# Fitting a nanobody to a GIY-YIG domain protein

How can one small binding surface satisfy greasy, basic and acidic side chains at once? That is the problem posed by the C-terminal region of this target, a GIY-YIG domain-containing protein from the Terrabacteria group. Hydrocarbon favors burial, while charged groups give up water reluctantly unless they find a partner. All structures and binding effects here are computed, and none is measured.

Target sequence: MNTVLHYVYIVRCVDDTLYTGYATDVARRVATHNAGKGARYTRARLPVELLASWEFATKNEALRIEYALKRWSRRQKLLLIETPTLITLLTAPQANEVE

Starting nanobody: EVQLVESGGGLVQPGGSLRLSCAASGRTDTVLQMAWFRQAPGQEREFVAGILIVFGIRLYADSVRGRFTNSRDNSKNTLYLQMNSLRAEDTAVYYCAALKRLVVDLSEILGGVDYWGQGTLVTVSS

Predicted structure:
């Protein structure tokens, strides 16, 4: 049984902005960005540096988390990078109430 | 550095309601999480409700979920606890707490508290 793992990652761009993405191989995706073959946003802001990544068992979960993280502010993303277990705020909704 | 002042405690009948306030002052920009704890005689302080300030996410102990609601007024640096459907077992001294770090595991929040208020007494009795 071949197991494909799914990742959500955050990179820092040259202008100090943050970019959130999805990949099955984060190192290769970051290299694709830095070769100028990634997203339009990052192509204008090279080089990029990987700050954090998270692993998920299913593509659907990873894509849902990526979508949610893209809506987070820079401050929220930096807090998440500092404390990676905060990702559970997005993966375990029954224990939390969001206003 | 951070001072917390609770108010709003008092005597109330079972089924009644109270609203607690916690005014924060000082270097409140360093506070990432605030919480309410309570302590009944002979018991240890227990977590009641909390808020992860930057995320606006509220946390509740199972014993108060659905009856208590916390909220925060950012403009006044004030945390509120609305307590409805009060029961005798809710009788306790209620404490406001502030944390300079985020703690999502409810069992670990107590150990992460950096600042405590003086407490306000809530008595639920006929």
């Amino acid at each position: 049984m071949n197991t494909v793992l799914h990742y959500v990652y955050i990179v820092r761009c040259v202008d100090d902005t943050l970019y959130t993405g999805y990949a099955t191989d984060v190192a290769r995706r970051v290299a694709t960005h830095n070769a100028g073959k990634g997203a339009r946003y990052t192509r204008a802001r090279l080089p990029v540096e990987l700050l954090a990544s998270w692993e998920f068992a299913t593509k659907n979960e990873a894509l849902r988390i990526e979508y949610a993280l893209k809506r987070w502010s820079r401050r929220q993303k930096l807090l998440l990078i500092e404390t990676p277990t905060l990702i559970t705020l997005l993966t375990a909704p029954q224990a939390n109430e969001v206003e | 550095e951070v001072q917390l002042v609770e108010s709003g405690g008092g005597l109330v009948q079972p089924g009644g309601s109270l609203r607690l306030s916690c005014a924060a002052s000082g270097r409140t920009d360093t506070v990432l999480q605030m919480a309410w704890f309570r302590q009944a005689p002979g018991q240890e302080r227990e977590f009641v409700a909390g808020i992860l300030i930057v995320f606006g996410i509220r946390l509740y102990a199972d014993s108060v979920r659905g009856r208590f609601t916390n909220s925060r007024d950012n403009s006044k640096n004030t945390l509120y606890l609305q307590m409805n459907s009060l029961r005798a077992e809710d009788t306790a001294v209620y404490y406001c707490a502030a944390l300079k770090r985020l703690v999502v595991d409810l069992s670990e929040i107590l150990g992460g508290v950096d600042y405590w208020g003086q407490g306000t007494l809530v008595t639920v009795s006929s």

Residues are numbered sequentially along each chain, not by an antibody scheme. Every mutation is in the binder, and each mutant is built from and compared with the incumbent, the best design so far. The first incumbent is the starting nanobody, which cannot be reliably placed on the target.

## Mutant 1

Would V54T with G56I be predicted to bind better or worse than the incumbent?

Worse. These CDR2 mutations add a hydroxyl at 54 and replace a flexible glycine with a branched side chain. Neither design docks convincingly, so contacts cannot explain the difference.

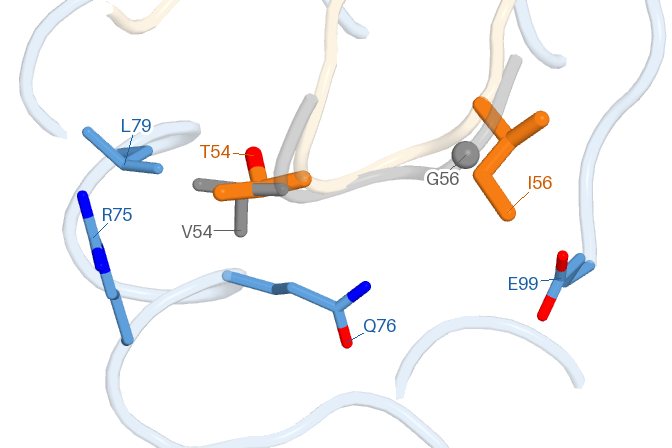
V54T and G56I near target R75, Q76, L79 and E99, with old side chains gray, new ones orange and target residues blue. The close-ups each come from a single predicted structure, whose polar contacts are dashed; some don't hold up in repeat predictions, and the text doesn't count them.

## Mutant 2

Is F55Q with G56R likely to harm binding?

Yes, it is predicted to. CDR2 loses an aromatic ring and gains polar groups, including a positive charge. The binder's placement remains uncertain, leaving the cause open.

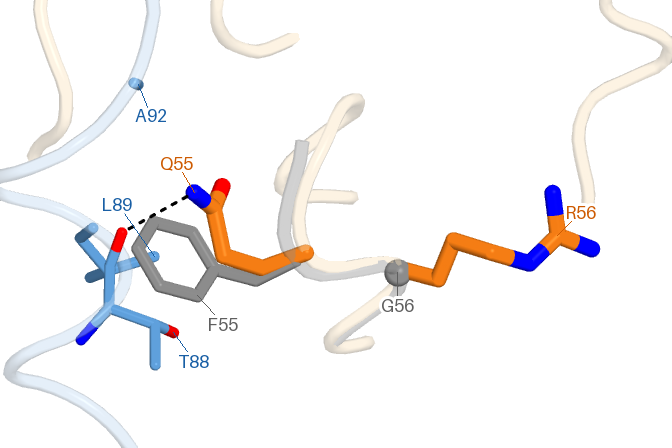
F55Q and G56R with target T88, L89 and A92, the old binder overlaid on the new pose.

## Mutant 3

What happens to predicted affinity with F55S and L59A?

It falls. Both mutations shrink hydrophobic CDR2 side chains, leaving less surface to bury, though there is no dependable complex in which to check that explanation.

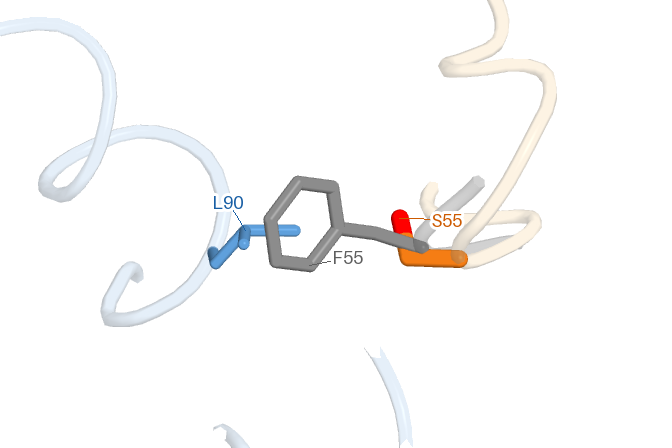
F55S with target L90, the old binder overlaid on the new pose.

## Mutant 4

Would you expect F55G with L59Q to loosen the binder's hold?

Yes, the modelled hold loosens. The same CDR2 positions lose their hydrophobic character in another way, again without a clear binding mode to interpret.

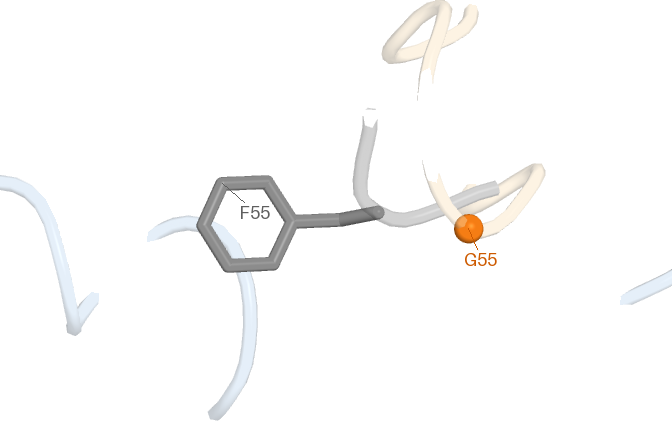
F55G, with the old binder overlaid on the new pose and no target residue near enough to draw.

## Mutant 5

Should I51Y with V54Q bind better or worse than the incumbent?

Better, by prediction, and a defined complex appears. In CDR2, Y51 grazes E99 in the target's acidic tail. Q54 rests against R75 and L79 on a target helix and makes a backbone hydrogen bond with target Q76.

Elsewhere, binder F55 nestles among target W72, Q76, L79 and L86, binder I57 and L59 lie against target L89, and binder R58 pairs with target E99. The new polar groups may suit the edges of this greasy patch, but neither mutation is tested alone. Both carry forward in the new incumbent.

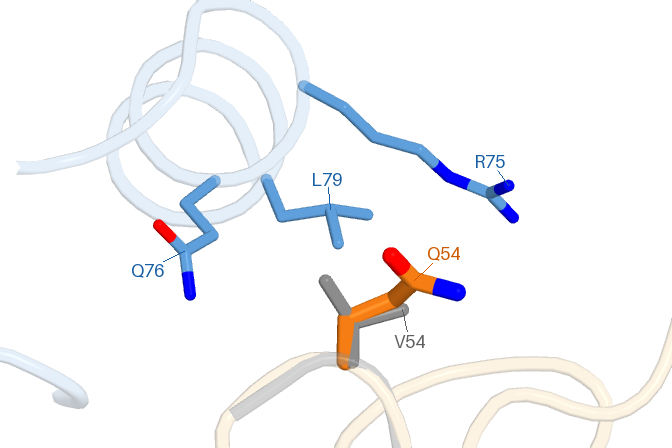
V54Q beside target R75, Q76 and L79.

## Mutant 6

Is Q54V with R58T likely to be harmful?

Yes, predicted binding weakens. V54 keeps the contacts that Q54 makes, but short, neutral T58 loses the salt bridge to target E99 and only brushes target A95 and E97. Binder L52 and F55 take over from L59 against target L89, and binder L102 settles against target L79. The lost charge pair plausibly outweighs this repacking.

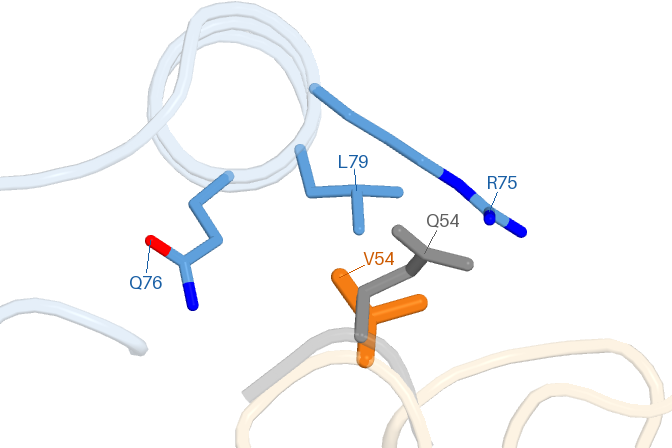
Q54V beside target R75, Q76 and L79.

## Mutant 7

How does predicted affinity respond to I57L with R58K?

It falls sharply, and the complex becomes uncertain. In the incumbent, I57 touches target L89 and R58 pairs with target E99. The mutations preserve hydrophobicity and charge, so altered shape may be responsible, at either position.

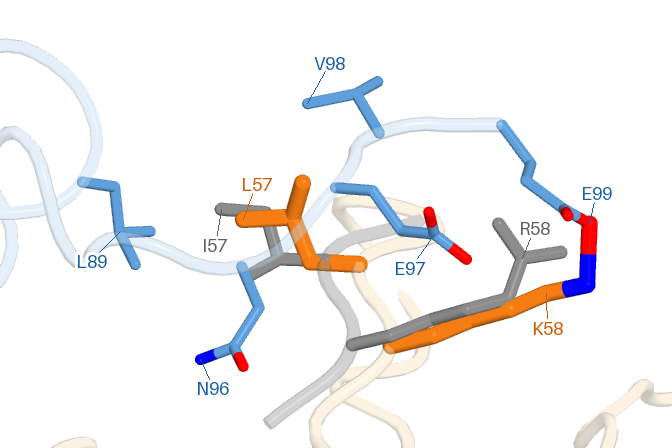
R58K and I57L with target L89 and N96 through E99.

## Mutant 8

Would you expect L32Y with Y51T to loosen the hold?

Yes, greatly, in a prediction that no longer settles on a binding mode. L32, in CDR1, skims target R75 and L79, while Y51 just reaches target E99. A ring at 32 could crowd the helix, and threonine at 51 probably falls short of the tail.

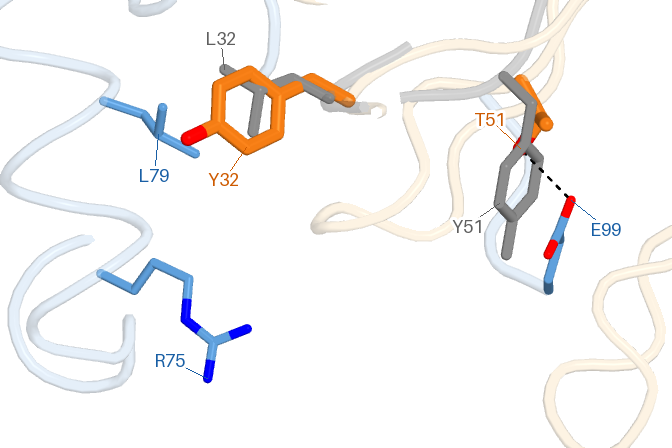
L32Y and Y51T with target R75, L79 and E99.

## Mutant 9

Is L32F with Q54Y predicted to bind better or worse?

Worse, with no reliable docking. Both original residues border target R75 and L79, so two new rings might compete for room. Both aromatic replacements at 32 accompany setbacks, though neither is tested alone.

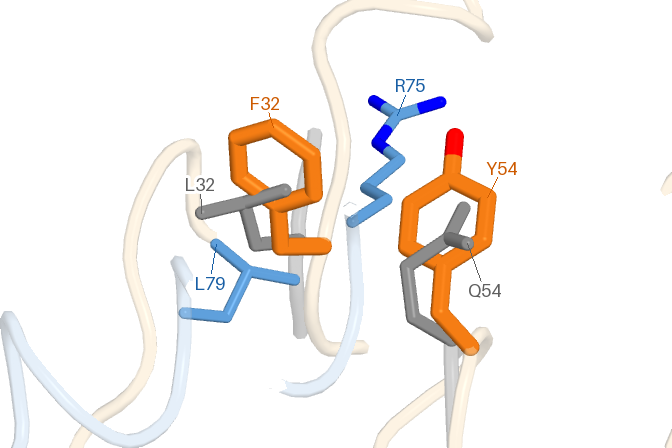
Q54Y and L32F beside target R75 and L79.

## Mutant 10

Are R58Y and L59Y together likely to harm binding?

Yes, the prediction worsens and the placement becomes doubtful. Tyrosine cannot reproduce R58's salt bridge to target E99, and it is bulkier and more polar than the L59 that meets target L89. Either change could contribute.

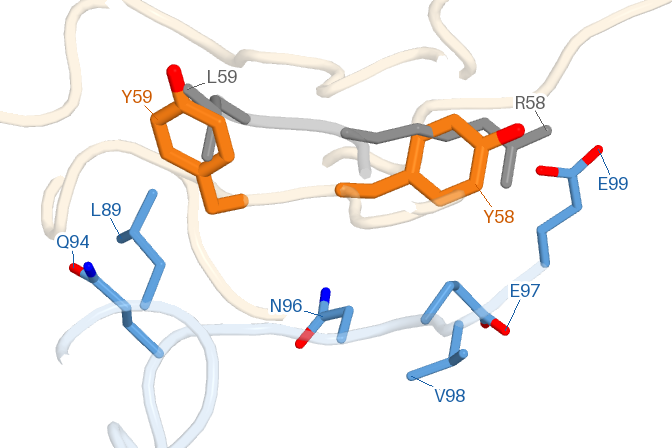
R58Y and L59Y with target L89, Q94 and N96 through E99.

## Mutant 11

What happens to computed affinity with L52N and R58Y?

It drops steeply, leaving no trustworthy complex. L52, in CDR2, lightly touches target L86 and L89, which offer an amide no side-chain hydrogen bonds. That mismatch may compound the loss of positive charge at 58.

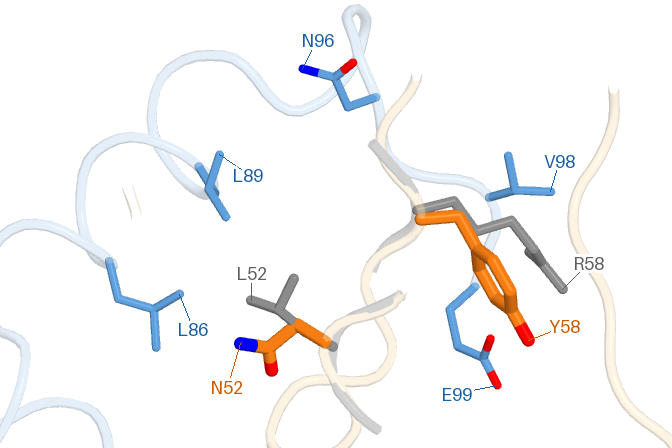
R58Y and L52N overlaid on the earlier design's pose, with target L86, L89, N96, V98 and E99.

## Mutant 12

Would F55W with L102F loosen the modelled hold?

Yes, severely, and the docking loses definition. F55 already fits among target W72, Q76, L79 and L86, while L102, in CDR3, skirts target L79, T83 and L86. Enlarging both may overfill this shared surface.

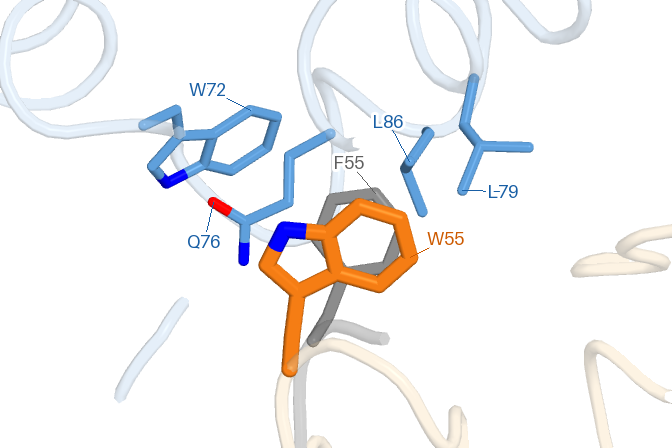
F55W overlaid on the earlier design's pose, with target W72, Q76, L79 and L86.

## Mutant 13

Would R58K with L102N be expected to bind better or worse?

Far worse in the prediction, which yields no firm placement. Lysine keeps the charge with which R58 engages target E99, whereas asparagine puts a polar group where L102 approaches the target's leucines. The latter looks less suitable, but the effects cannot be separated.

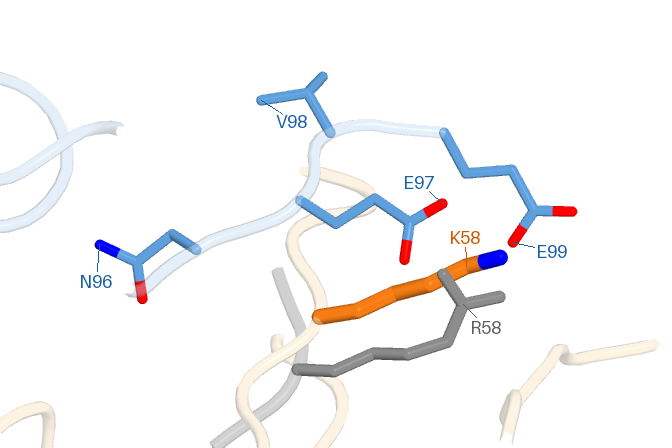
R58K beside target N96 through E99.

## Mutant 14

Is L52A with F55T likely to be harmful?

Yes, the predicted harm is large, and the interface is unresolved. Both mutations remove hydrocarbon facing the target's leucines. Threonine probably leaves much of F55's niche beside target W72 and L79 empty.

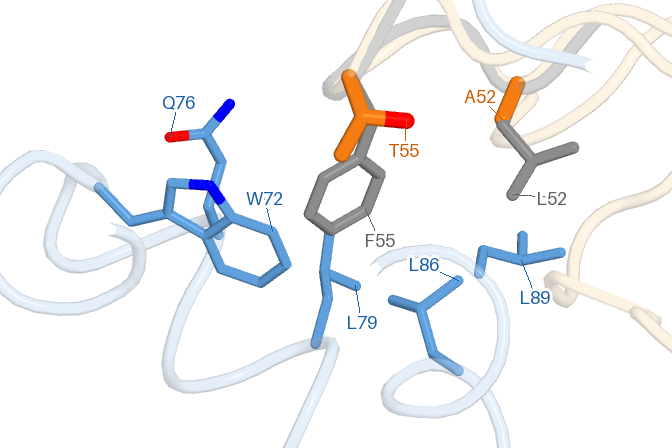
F55T and L52A overlaid on the earlier design's pose, with target W72, Q76, L79, L86 and L89.

## Mutant 15

Where does predicted affinity go with F55L and L102G?

Far down, with no credible pose remaining. Leucine stays hydrophobic but lacks F55's flat ring, and glycine removes L102's light contact while loosening CDR3. Greasiness alone may not suffice at 55, although the glycine could also explain the loss.

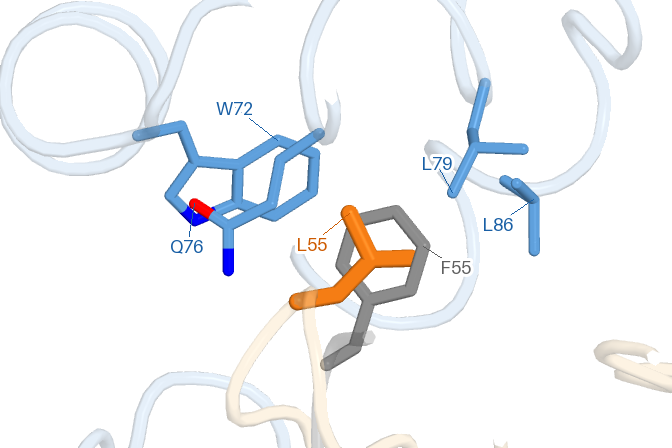
F55L among target W72, Q76, L79 and L86.

## Mutant 16

Would you expect Q54W with R58K to loosen the hold?

No, the modelled hold tightens. W54 keeps the contacts with target R75 and L79 and the backbone hydrogen bond with target Q76, perhaps covering more surface. K58 lies against target E97 and forms a salt bridge there, replacing R58's bridge to target E99.

R58K also appears in mutants 7 and 13, so its effect evidently depends on its companions or is outweighed by them. Both mutations carry forward in the new incumbent.

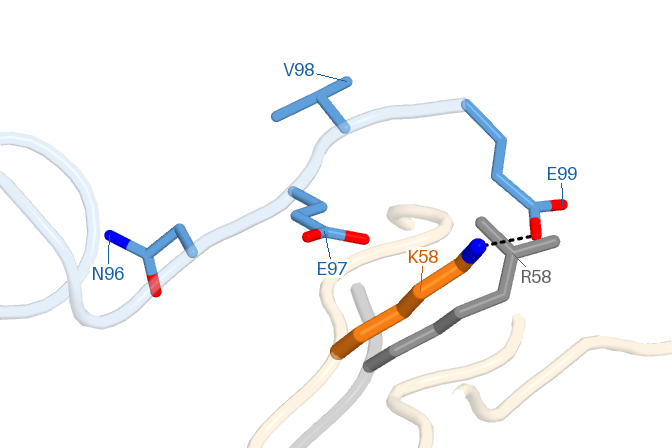
R58K beside target N96 through E99.

## Mutant 17

Should Y51N with L102I bind better or worse than the incumbent?

Worse, according to the prediction. I102 sits against target L86, where L102 only grazes target L79, T83 and L86. The shorter N51 loses Y51's touch on target E99 and finds no steady replacement. Reach at 51 may matter, but such light contacts explain little.

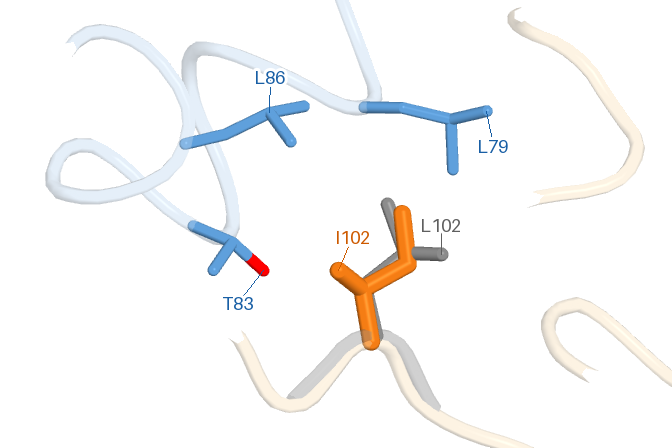
L102I beside target L79, T83 and L86.

## Mutant 18

Is G56V with L59G likely to harm binding?

Yes, predicted binding suffers heavily and the docking becomes unreliable. G56 lies close to target E97, V98 and E99, where valine may obstruct the tail or strain CDR2. Glycine at 59 also removes the side chain that meets target L89.

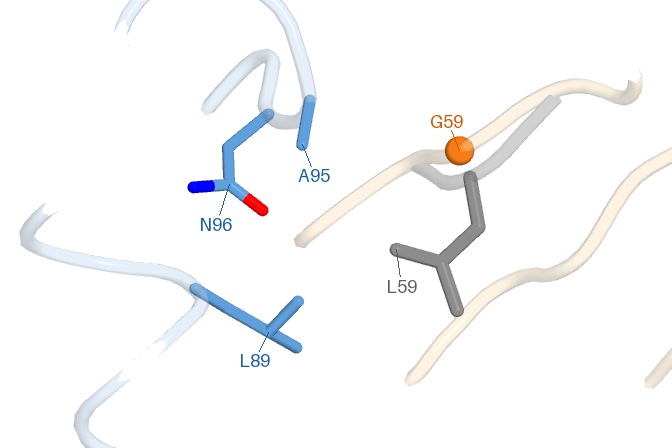
L59G overlaid on the earlier design's pose, with target L89, A95 and N96.

## Mutant 19

What happens to predicted affinity with W54D and L106V?

It rises. D54 retains the contacts with target R75 and L79 and the backbone hydrogen bond with target Q76, and adds a salt bridge to R75. Binder framework residue R65 gains a hydrogen bond to the backbone of target A95. Position 106, in CDR3, has no steady target contact before or after. The charge pair is the likeliest explanation, though an indirect effect of V106 remains possible. Both mutations are kept.

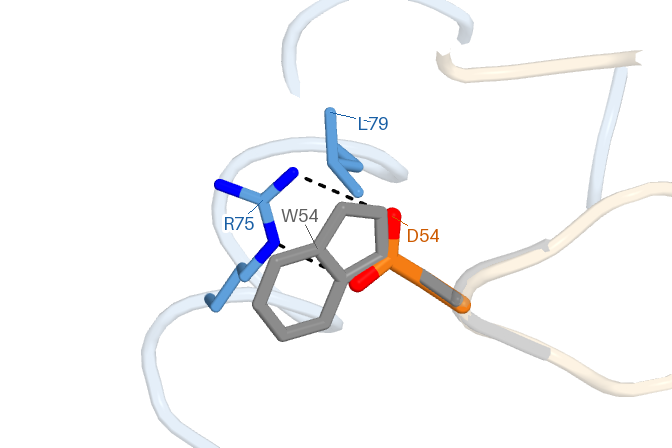
W54D beside target R75 and L79.

## What the target wants

Mutant 19 is the best design overall, differing from the start by I51Y, V54D, R58K and L106V. It is predicted to bind far better than the start, with moderate confidence in the interface.

Final nanobody: EVQLVESGGGLVQPGGSLRLSCAASGRTDTVLQMAWFRQAPGQEREFVAGYLIDFGIKLYADSVRGRFTNSRDNSKNTLYLQMNSLRAEDTAVYYCAALKRLVVDVSEILGGVDYWGQGTLVTVSS

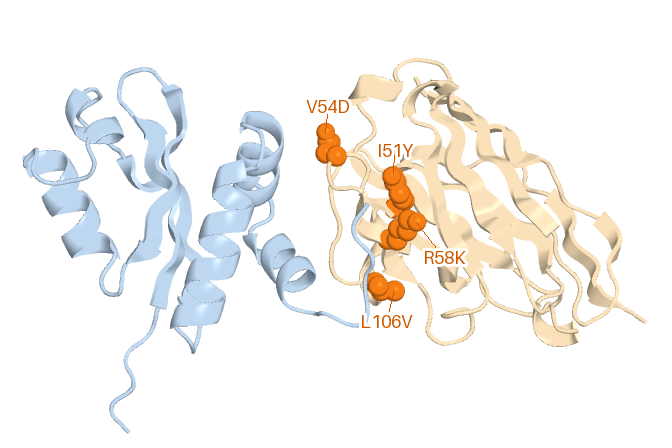
The final complex, with the target pale blue, the binder pale orange and side chains that differ from the start as orange spheres.

The predictions favor a hydrophobic center supplied mostly by CDR2. Binder F55 fits among target W72, Q76, L79 and L86, while binder I57 and L59 cover target L89. From CDR3, V104 meets target T85, L86 and L89.

Around that center, they favor complementary charges. Binder position 54 accommodates several side chains, but the best design has aspartate facing target R75. The acidic tail suits a positive residue at 58: in the final complex, K58 forms a salt bridge with target E99 and a backbone-to-backbone hydrogen bond with target E97. Binder Y51 hydrogen-bonds to target E99, binder G56 pairs with that residue backbone to backbone, and binder R65 reaches the backbone of target A95.

The predictions disfavor replacing binder F55, G56 or L59, shortening Y51, removing the charge at 58, adding a ring at 32, and altering L52, I57 or L102. Because every mutation comes with a partner, these cautions are inferences from combinations. The favored binder keeps its close hydrophobic fit over the target's leucines, with an acid toward the target's arginine and a base toward its tail.